Mutations in a nanobody designed against the Tir chaperone CesT

The starting design is a 120-residue nanobody (VHH), modelled with all three CDR loops against a largely helical surface of the Tir chaperone protein (CesT) from Chromobacterium. All structures and effects on binding described here are computational predictions, not measurements.

Target sequence: MHDLTAFHHCAAELLRHLGFDAPQPAAGQEVVSLTVEQRFTLHLGAIDQDSWFMQADLGDALPSPSAALLERALRGNQIAARPWQPVAALDTEGRLGCWLRLPSHGVDLPMLAAALDALIAAAEDLLGQAEAALPR

Starting design: QVQLQESGGGLVQPGGSLRLSCAASGSDFNIFAMGWYRQAPGKQREQVATIFSEDYTIYADSVKGRFTISRDNAKNTVYLQMNSLKPEDTAVYYCNARGFSSSGRLRSSWGQGTQVTVSS

The two are predicted to dock like this:
């Protein structure tokens, strides 16, 4: 239904830039995923004709996030003067993650790299805070 | 495994300048972002400047127009030129590099930090 050619091209370009193979996605494939050291999964996806997203899914690493972690995640969502600010959220199944929206046009490789950097920093901050709170 | 070595910190008066350097060595992964963060006592570490290409850099609003990040790809080194320094710039400055290994492992490498102190 949607023309995904630009999305597939940009996703492949990003993956190759990161040093991965970029197999051809299926024609209707709306999400491309990368598992990162089994700590979290990165998704790059098409929302609609005008918007894409990047998401870090932390649900496997943090299956039962504490209330203190969730409060800190919400505090981090406060509007900040940064070019890319991922939003921390729980999905409908209670999985913690963070995500950001990207325009589908005018996107180039350095912009994708900057968005990815911001997303990874947010994911690592959430993981690091959870690890620091572990008992023992 | 990337090792990052910062240099160039020190004590300087307000209005002065410093240039920080960060050399990356031993790399066997694809670095896609290099930059500088800083942390003042009692505060969270914050992004100062990150370079993704010669034409795409990001700066914290508090340093725009005063700080310039650059990269020498032949030396795998980034520089932070810090002009018009203010007491509020006092912090430990950390170099950061992010990349992926050929086996798909994310590497977020940090330097040891270099102190910058701006005081009269």
């Amino acid at each position: 239904m949607h023309d995904l050619t630009a999305f597939h091209h940009c996703a492949a370009e990003l993956l190759r830039h990161l040093g991965f193979d970029a197999p051809q996605p299926a024609a209707g494939q709306e999400v491309v995923s990368l598992t990162v050291e089994q700590r979290f999964t990165l998704h790059l996806g098409a929302i609609d004709q005008d918007s894409w997203f990047m998401q870090a899914d932390l649900g496997d690493a943090l299956p039962s996030p504490s209330a203190a972690l969730l409060e800190r995640a919400l505090r981090g969502n406060q509007i900040a003067a940064r070019p890319w600010q991922p939003v921390a959220a729980l999905d409908t199944e209670g999985r913690l993650g963070c995500w950001l929206r990207l325009p589908s046009h005018g996107v180039d490789l350095p912009m994708l790299a900057a968005a990815l950097d911001a997303l990874i920093a947010a994911a690592e901050d959430l993981l690091g805070q959870a690890e620091a709170a572990l008992p023992r | 495994q990337v090792q990052l070595q910062e240099s160039g910190g020190g004590l300087v008066q307000p209005g002065g300048s410093l240039r920080l350097s960060c050399a990356a060595s031993g790399s066997d992964f694809n670095i896609f972002a290099m930059g500088w963060y800083r942390q003042a006592p009692g505060k969270q570490r914050e992004q100062v400047a990150t370079i993704f290409s010669e034409d795409y850099t990001i700066y914290a609003d508090s340093v725009k127009g005063r700080f310039t990040i650059s990269r020498d790809n032949a030396k795998n080194t980034v520089y932070l030129q810090m002009n018009s320094l203010k007491p509020e710039d006092t912090a430990v400055y950390y170099c950061n590099a992010r990349g992926f290994s050929s086996s798909g492992r994310l590497r977020s490498s940090w330097g040891q930090g270099t102190q910058v102190t701006v005081s009269s």

Numbering is sequential along each chain and follows no antibody scheme. In the binder's CDR1, N30 hydrogen-bonds to the backbone of target L18, while F32 lies between L18 and the helix bearing target A113, L116, D117 and I120. In CDR2, F52, S53 and Y56 together cover target P110, M111, A113 and A114. In CDR3, R98 and S108 engage the acidic side chains further along that helix, and F100 and L106 rest on neighbouring hydrophobic residues. All mutations are in the binder.

Trial 1. F52Y adds a hydroxyl to a CDR2 ring that lies against target A113, A114 and D117. With F52Y in place, predicted binding is about the same as for the running best, here the starting design, and F52 stays. The tyrosine keeps this packing and hydrogen-bonds to D117, but binder N30 loses its hydrogen bond and binder F32 loses contact with target A113 and L116. The gain and losses may cancel.

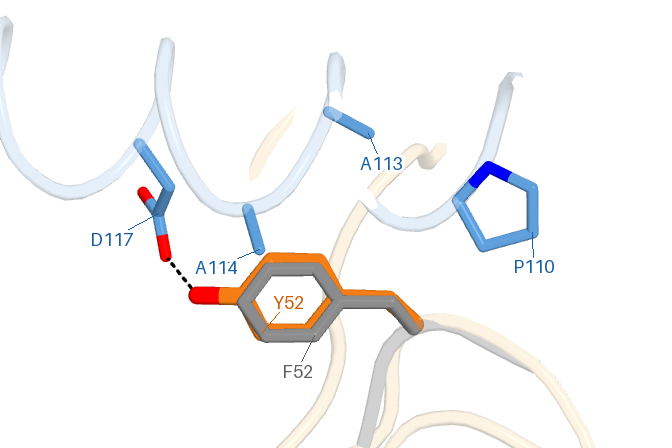
F52Y beside target P110, A113, A114 and D117, with the old side chain gray, the new one orange and target residues blue. Throughout, dashed lines are the polar contacts of just the one model drawn; the discussion ignores those that don't recur across predictions.

Trial 2. R98P replaces the CDR3 arginine that forms salt bridges with target D117 and E124 and lies across I120 and A121. Were the binder to take on R98P, the expected result would be a large loss of binding. The variant cannot be placed reliably on the target. Proline cannot pair with either carboxylate and may also distort the base of the loop.

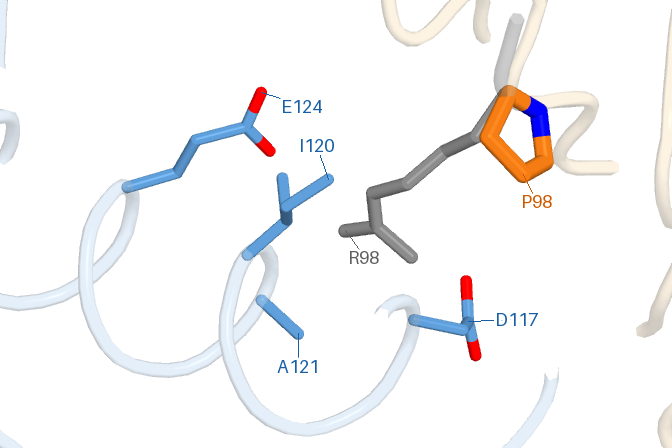
R98P, overlaid on the earlier design's pose, with target D117, I120, A121 and E124.

Trial 3. Y56L puts a smaller, aliphatic side chain where the CDR2 tyrosine covers target P110, M111 and A114. The computed binding call for Y56L is a large loss. No dependable pose emerges. Leucine probably lacks the reach and flat face needed to cover this patch.

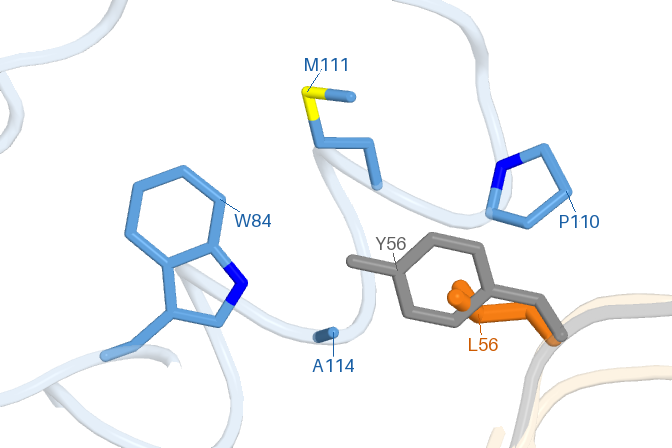
Y56L, overlaid on the earlier design's pose, with target W84, P110, M111 and A114.

Trial 4. S108T adds a methyl group to the CDR3 serine that hydrogen-bonds to target E124. As far as predicted binding goes, S108T is beneficial, and it is carried forward. The hydrogen bond persists, binder R98 gains one to the backbone of target D117, and binder F100 loses contact with target V36. The branched threonine may steady the loop while preserving the hydroxyl.

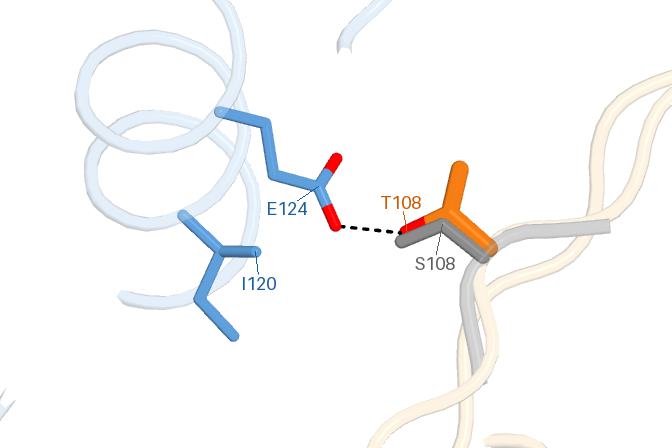
S108T with target I120 and E124.

Trial 5. Y56W enlarges a ring that, in the running best, hydrogen-bonds to target W84 as well as covering P110, M111 and A114. Computed against the running best, the outcome is strongly negative for binding. The variant's placement is uncertain. Tryptophan lacks the hydroxyl and may be too bulky; taken with Y56L, this suggests that tyrosine's particular shape and polarity matter more than hydrophobicity alone.

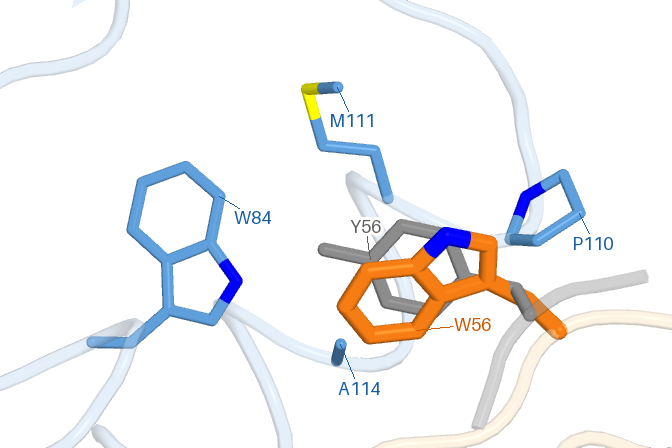
Y56W, overlaid on the earlier design's pose, with target W84, P110, M111 and A114.

Trial 6. R105H, L106N and T108N change CDR3 together. R105 forms a salt bridge with target E37, L106 touches target V36 and I120, and T108 hydrogen-bonds to target E124. The combination is predicted to weaken binding greatly, and it yields no trustworthy pose. Losing a charge pair and putting an amide against hydrophobic residues could both contribute, but the individual effects cannot be separated.

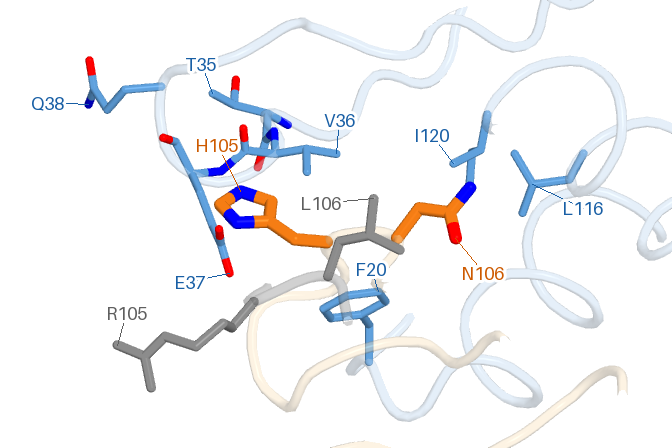
L106N and R105H, overlaid on the earlier design's pose, with target residues including V36, E37 and I120.

Trial 7. R98N, F100Y and S109T alter the arginine paired with target D117 and E124, the ring set against target L18, F20, L34 and I120, and a serine with no lasting contact. With these in place, predicted binding is much weaker than for the running best. The pose is unreliable. Removal of the positive charge is a plausible cause, as with R98P, although a hydroxyl in the hydrophobic patch may also be costly.

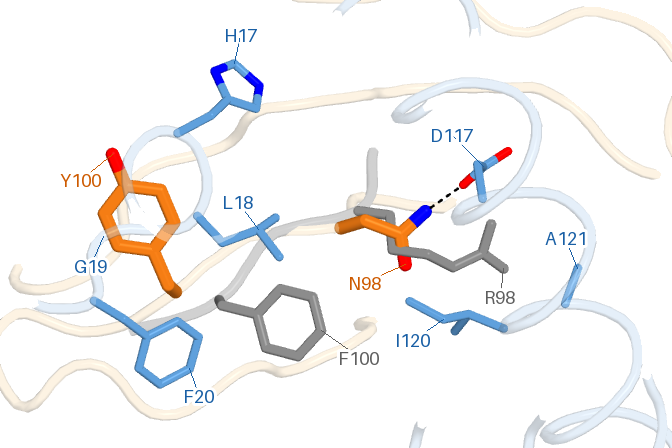
F100Y and R98N with target residues including L18, F20, D117 and I120.

Trial 8. Y56M, F100L and L106F redistribute hydrophobic bulk. Y56 sits by target W84 and P110, F100 on the patch around target L18 and F20, and L106 against target V36 and I120. Were the binder to take on all three, a large loss of binding would be expected. No well-defined complex results. The earlier replacements of Y56 make Y56M a suspect, though it is not isolated here.

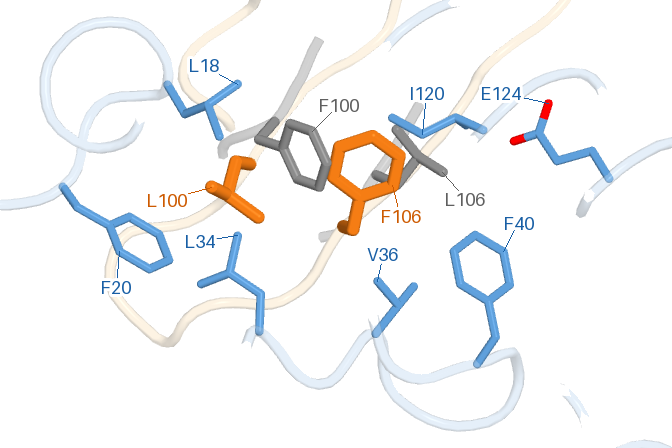
F100L and L106F with target residues including L18, F20, V36 and I120.

Trial 9. T50Y, G104D and S109V enlarge residues with little part in the interface. T50 in CDR2 grazes target D117, G104 in CDR3 brushes target F20, T35, V36 and E37, and S109 has no persistent partner. The computed binding call is a large loss, with no reliable placement. The tyrosine may crowd the interface, or the aspartate may restrict the loop and repel target E37.

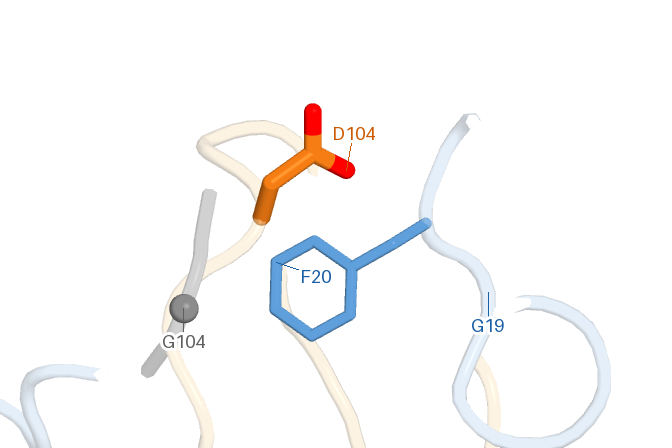
G104D with target G19 and F20.

Trial 10. T108R puts a long, positive side chain in place of the threonine that hydrogen-bonds to target E124. As far as predicted binding goes, T108R is highly detrimental. The binder has no settled position on the target. Although its charge complements the glutamate, arginine is probably too long for a site that serine and threonine already span.

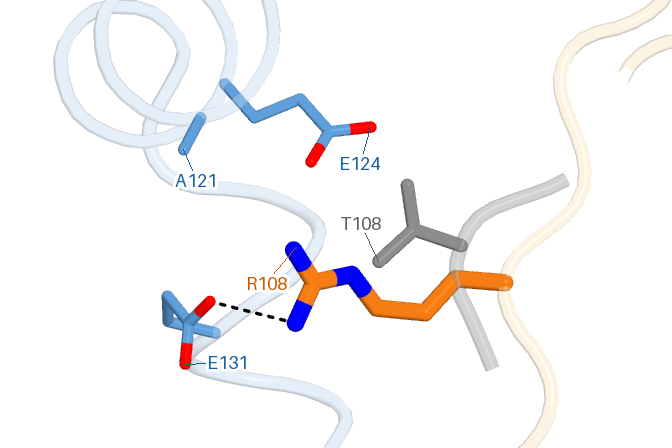
T108R with target A121, E124 and E131.

Trial 11. T50K lengthens the CDR2 residue that only just reaches target D117 and gives it a positive charge. Computed against the running best, the outcome is positive for binding, and T50K is carried forward with S108T. The lysine lies against D117 and forms a salt bridge with it, while binder R45 and W110 gain contact with target L134. A slender, flexible side chain seems to close the gap, giving D117 a positive partner in addition to binder R98.

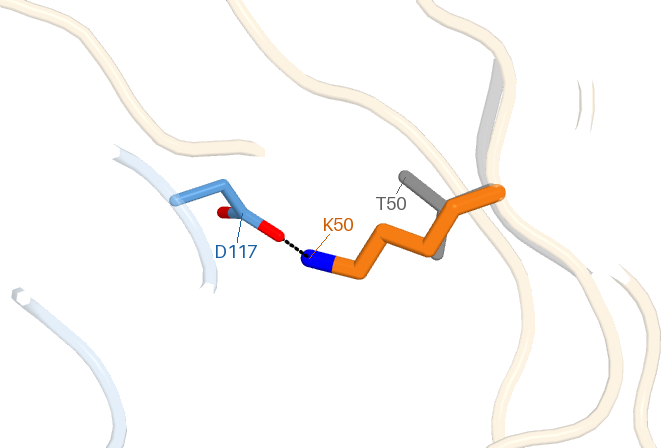
T50K with target D117.

Trial 12. K50R, R98E and L106F change both residues paired with target D117, along with the leucine against target V36 and I120. Together they are predicted to weaken binding greatly. R50 keeps the salt bridge, and F106 keeps the packing and adds a backbone hydrogen bond to target E37. E98, however, loses the arginine's salt bridges and brings a negative charge close to D117. Binder T108 and W110 also part from target E124 and L134, respectively. The charge reversal is the likeliest cause, though it is not tested alone.

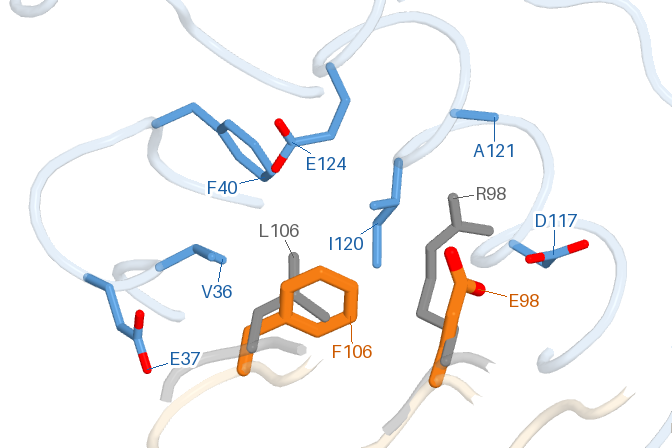
L106F and R98E with target residues including V36, E37, D117 and E124.

Trial 13. F100L, S101L and R105N alter CDR3, where F100 rests on target L18, F20, L34 and I120, S101 skims target F20, and R105 lies against target E37. With these in place, predicted binding is stronger than for the running best, and all three are carried forward. The pose shifts: L100 meets target L18, G19 and F20, N105 touches target T35, and L101 has no stable contact. Binder L106 reaches target L34, and binder N30 trades its packing on target L18 for hydrogen bonds to the backbone of H17 and L18. Binder Y56 loses its hydrogen bond to target W84, and binder R45 leaves target L134. The benefit may come from this reseating and cannot be assigned to one mutation.

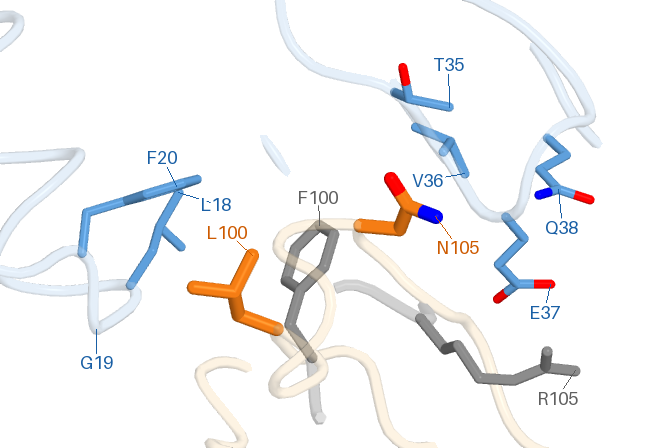
F100L and R105N with target residues including L18, G19, F20, T35 and E37.

Trial 14. F32L replaces the CDR1 ring nestled among target L18, A113, L116 and D117. Were the binder to take on F32L, the expected result would be a large loss of binding. Leucine touches the same residues, but binder N30 reverts from hydrogen bonding to simple packing on L18, and binder R98 loses contact with target A121. The ring may hold CDR1 where N30 can reach the target backbone.

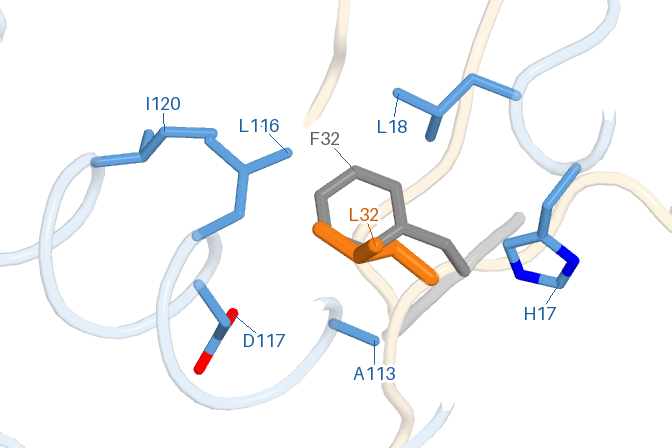
F32L with target H17, L18, A113, L116, D117 and I120.

Trial 15. F29S, R107S and T108S introduce serines in CDR1 and CDR3. F29 has no consistent target contact, R107 forms a salt bridge with target E37, and T108 both hydrogen-bonds to and rests against target E124. The computed binding call is a loss. S29 still has no steady partner, S107 hardly reaches E37, and S108 keeps only the hydrogen bond, while binder F32 loses contact with target D117. The missing salt bridge and reduced packing probably contribute, and F29 may also have supported its own loop.

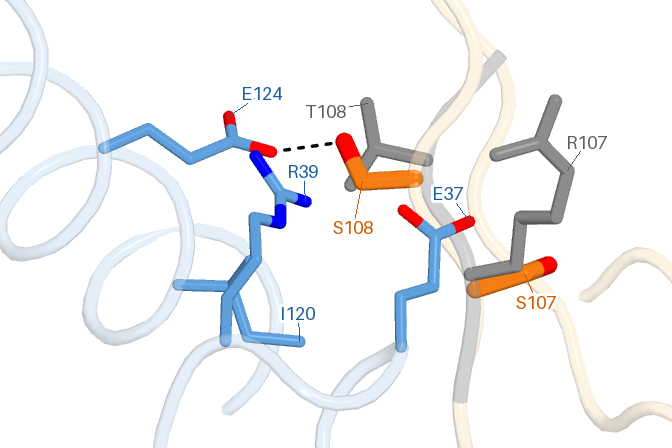
T108S and R107S with target E37, R39, I120 and E124.

Trial 16. F32A cuts the side chain lying against target L18, A113, L116 and D117 down to a methyl group. As far as predicted binding goes, F32A is highly detrimental. No credible pose is obtained. Alanine presumably leaves the hydrophobic space between these target residues unfilled.

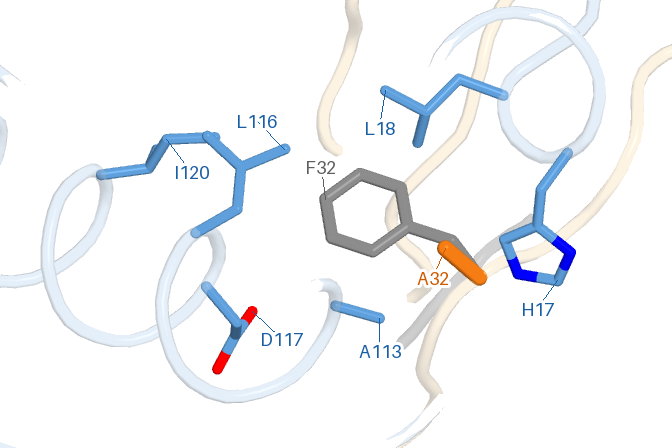
F32A with target H17, L18, A113, L116, D117 and I120.

Trial 17. F32Y adds a hydroxyl to the same ring, set among target L18, A113, L116 and D117. Computed against the running best, the outcome is negative for binding, though less so than with leucine or alanine. Tyrosine retains only L18 and L116, and binder A33 and F52 lose contact with target D117 and P110, respectively. The ring appears to preserve part of the fit, while the hydroxyl may displace it in a snug, mostly nonpolar site.

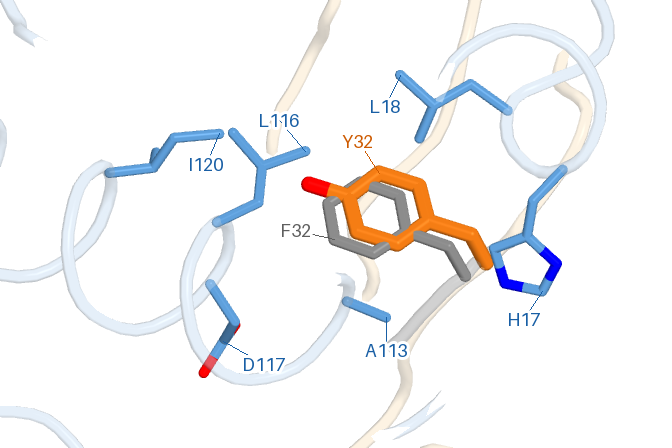
F32Y with target H17, L18, A113, L116, D117 and I120.

Trial 18. K50R, R98I and L100Q change the lysine paired with target D117, the arginine bridging target D117 and E124, and the leucine on target L18, G19 and F20. The combination is predicted to weaken binding greatly, and the running best is unchanged. The variant cannot be positioned with confidence. Isoleucine cannot form salt bridges and glutamine is a poor match for a hydrophobic patch, so either or both could be responsible, and a cost from K50R is not excluded.

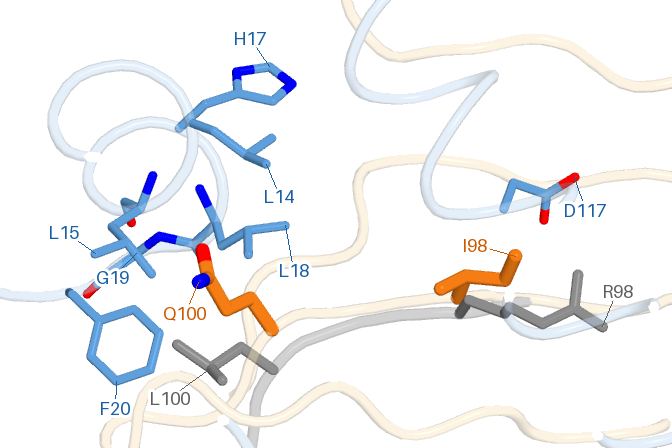
R98I and L100Q, overlaid on the earlier design's pose, with target residues including L18, G19, F20 and D117.

The best design overall is that of trial 13, which carries T50K, F100L, S101L, R105N and S108T. Its predicted binding is far better than that of the starting design, and its interface is modelled with confidence.

Final design: QVQLQESGGGLVQPGGSLRLSCAASGSDFNIFAMGWYRQAPGKQREQVAKIFSEDYTIYADSVKGRFTISRDNAKNTVYLQMNSLKPEDTAVYYCNARGLLSSGNLRTSWGQGTQVTVSS

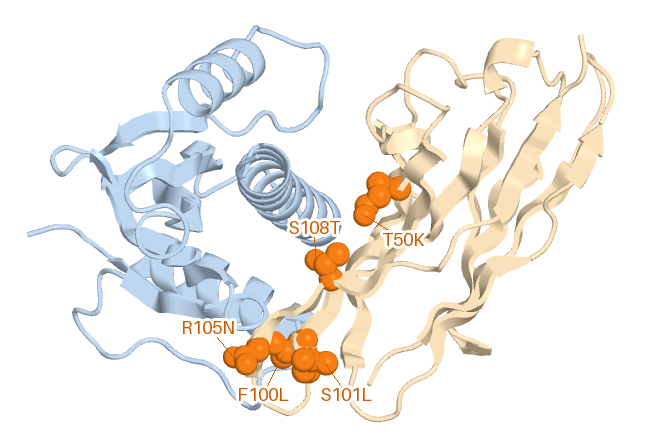
The whole final complex, with the target pale blue, the binder pale orange and side chains that differ from the start as orange spheres.

The predictions favor a binder that meets the target's acidic residues with side chains of suitable charge and length. Binder R98 pairs with target D117 and E124, K50 with D117, and R107 with target E37. Every variant lacking R98 fares far worse, although only the proline is tried alone. At binder position 108, a short hydroxyl side chain suits E124, with threonine preferred to serine.

Around these polar contacts, the predictions favor closely fitted hydrophobic groups: phenylalanine at binder position 32 between target L18 and L116, tyrosine at 56 over target P110, M111 and A114, and either ring at 52. Binder L100 and L106 cover target L18, F20, L34 and V36, though L100 is favored only as part of a combination. Hydrogen bonds to the target backbone, from binder N30 to H17 and L18 and from the main chain of binder L106 to T35 and E37, complete the modelled interface. The changes to avoid are removing or reversing the charge at binder position 98, shrinking F32 or giving it a hydroxyl, exchanging Y56 for another hydrophobic residue, and placing a long side chain at 108 merely because its charge matches.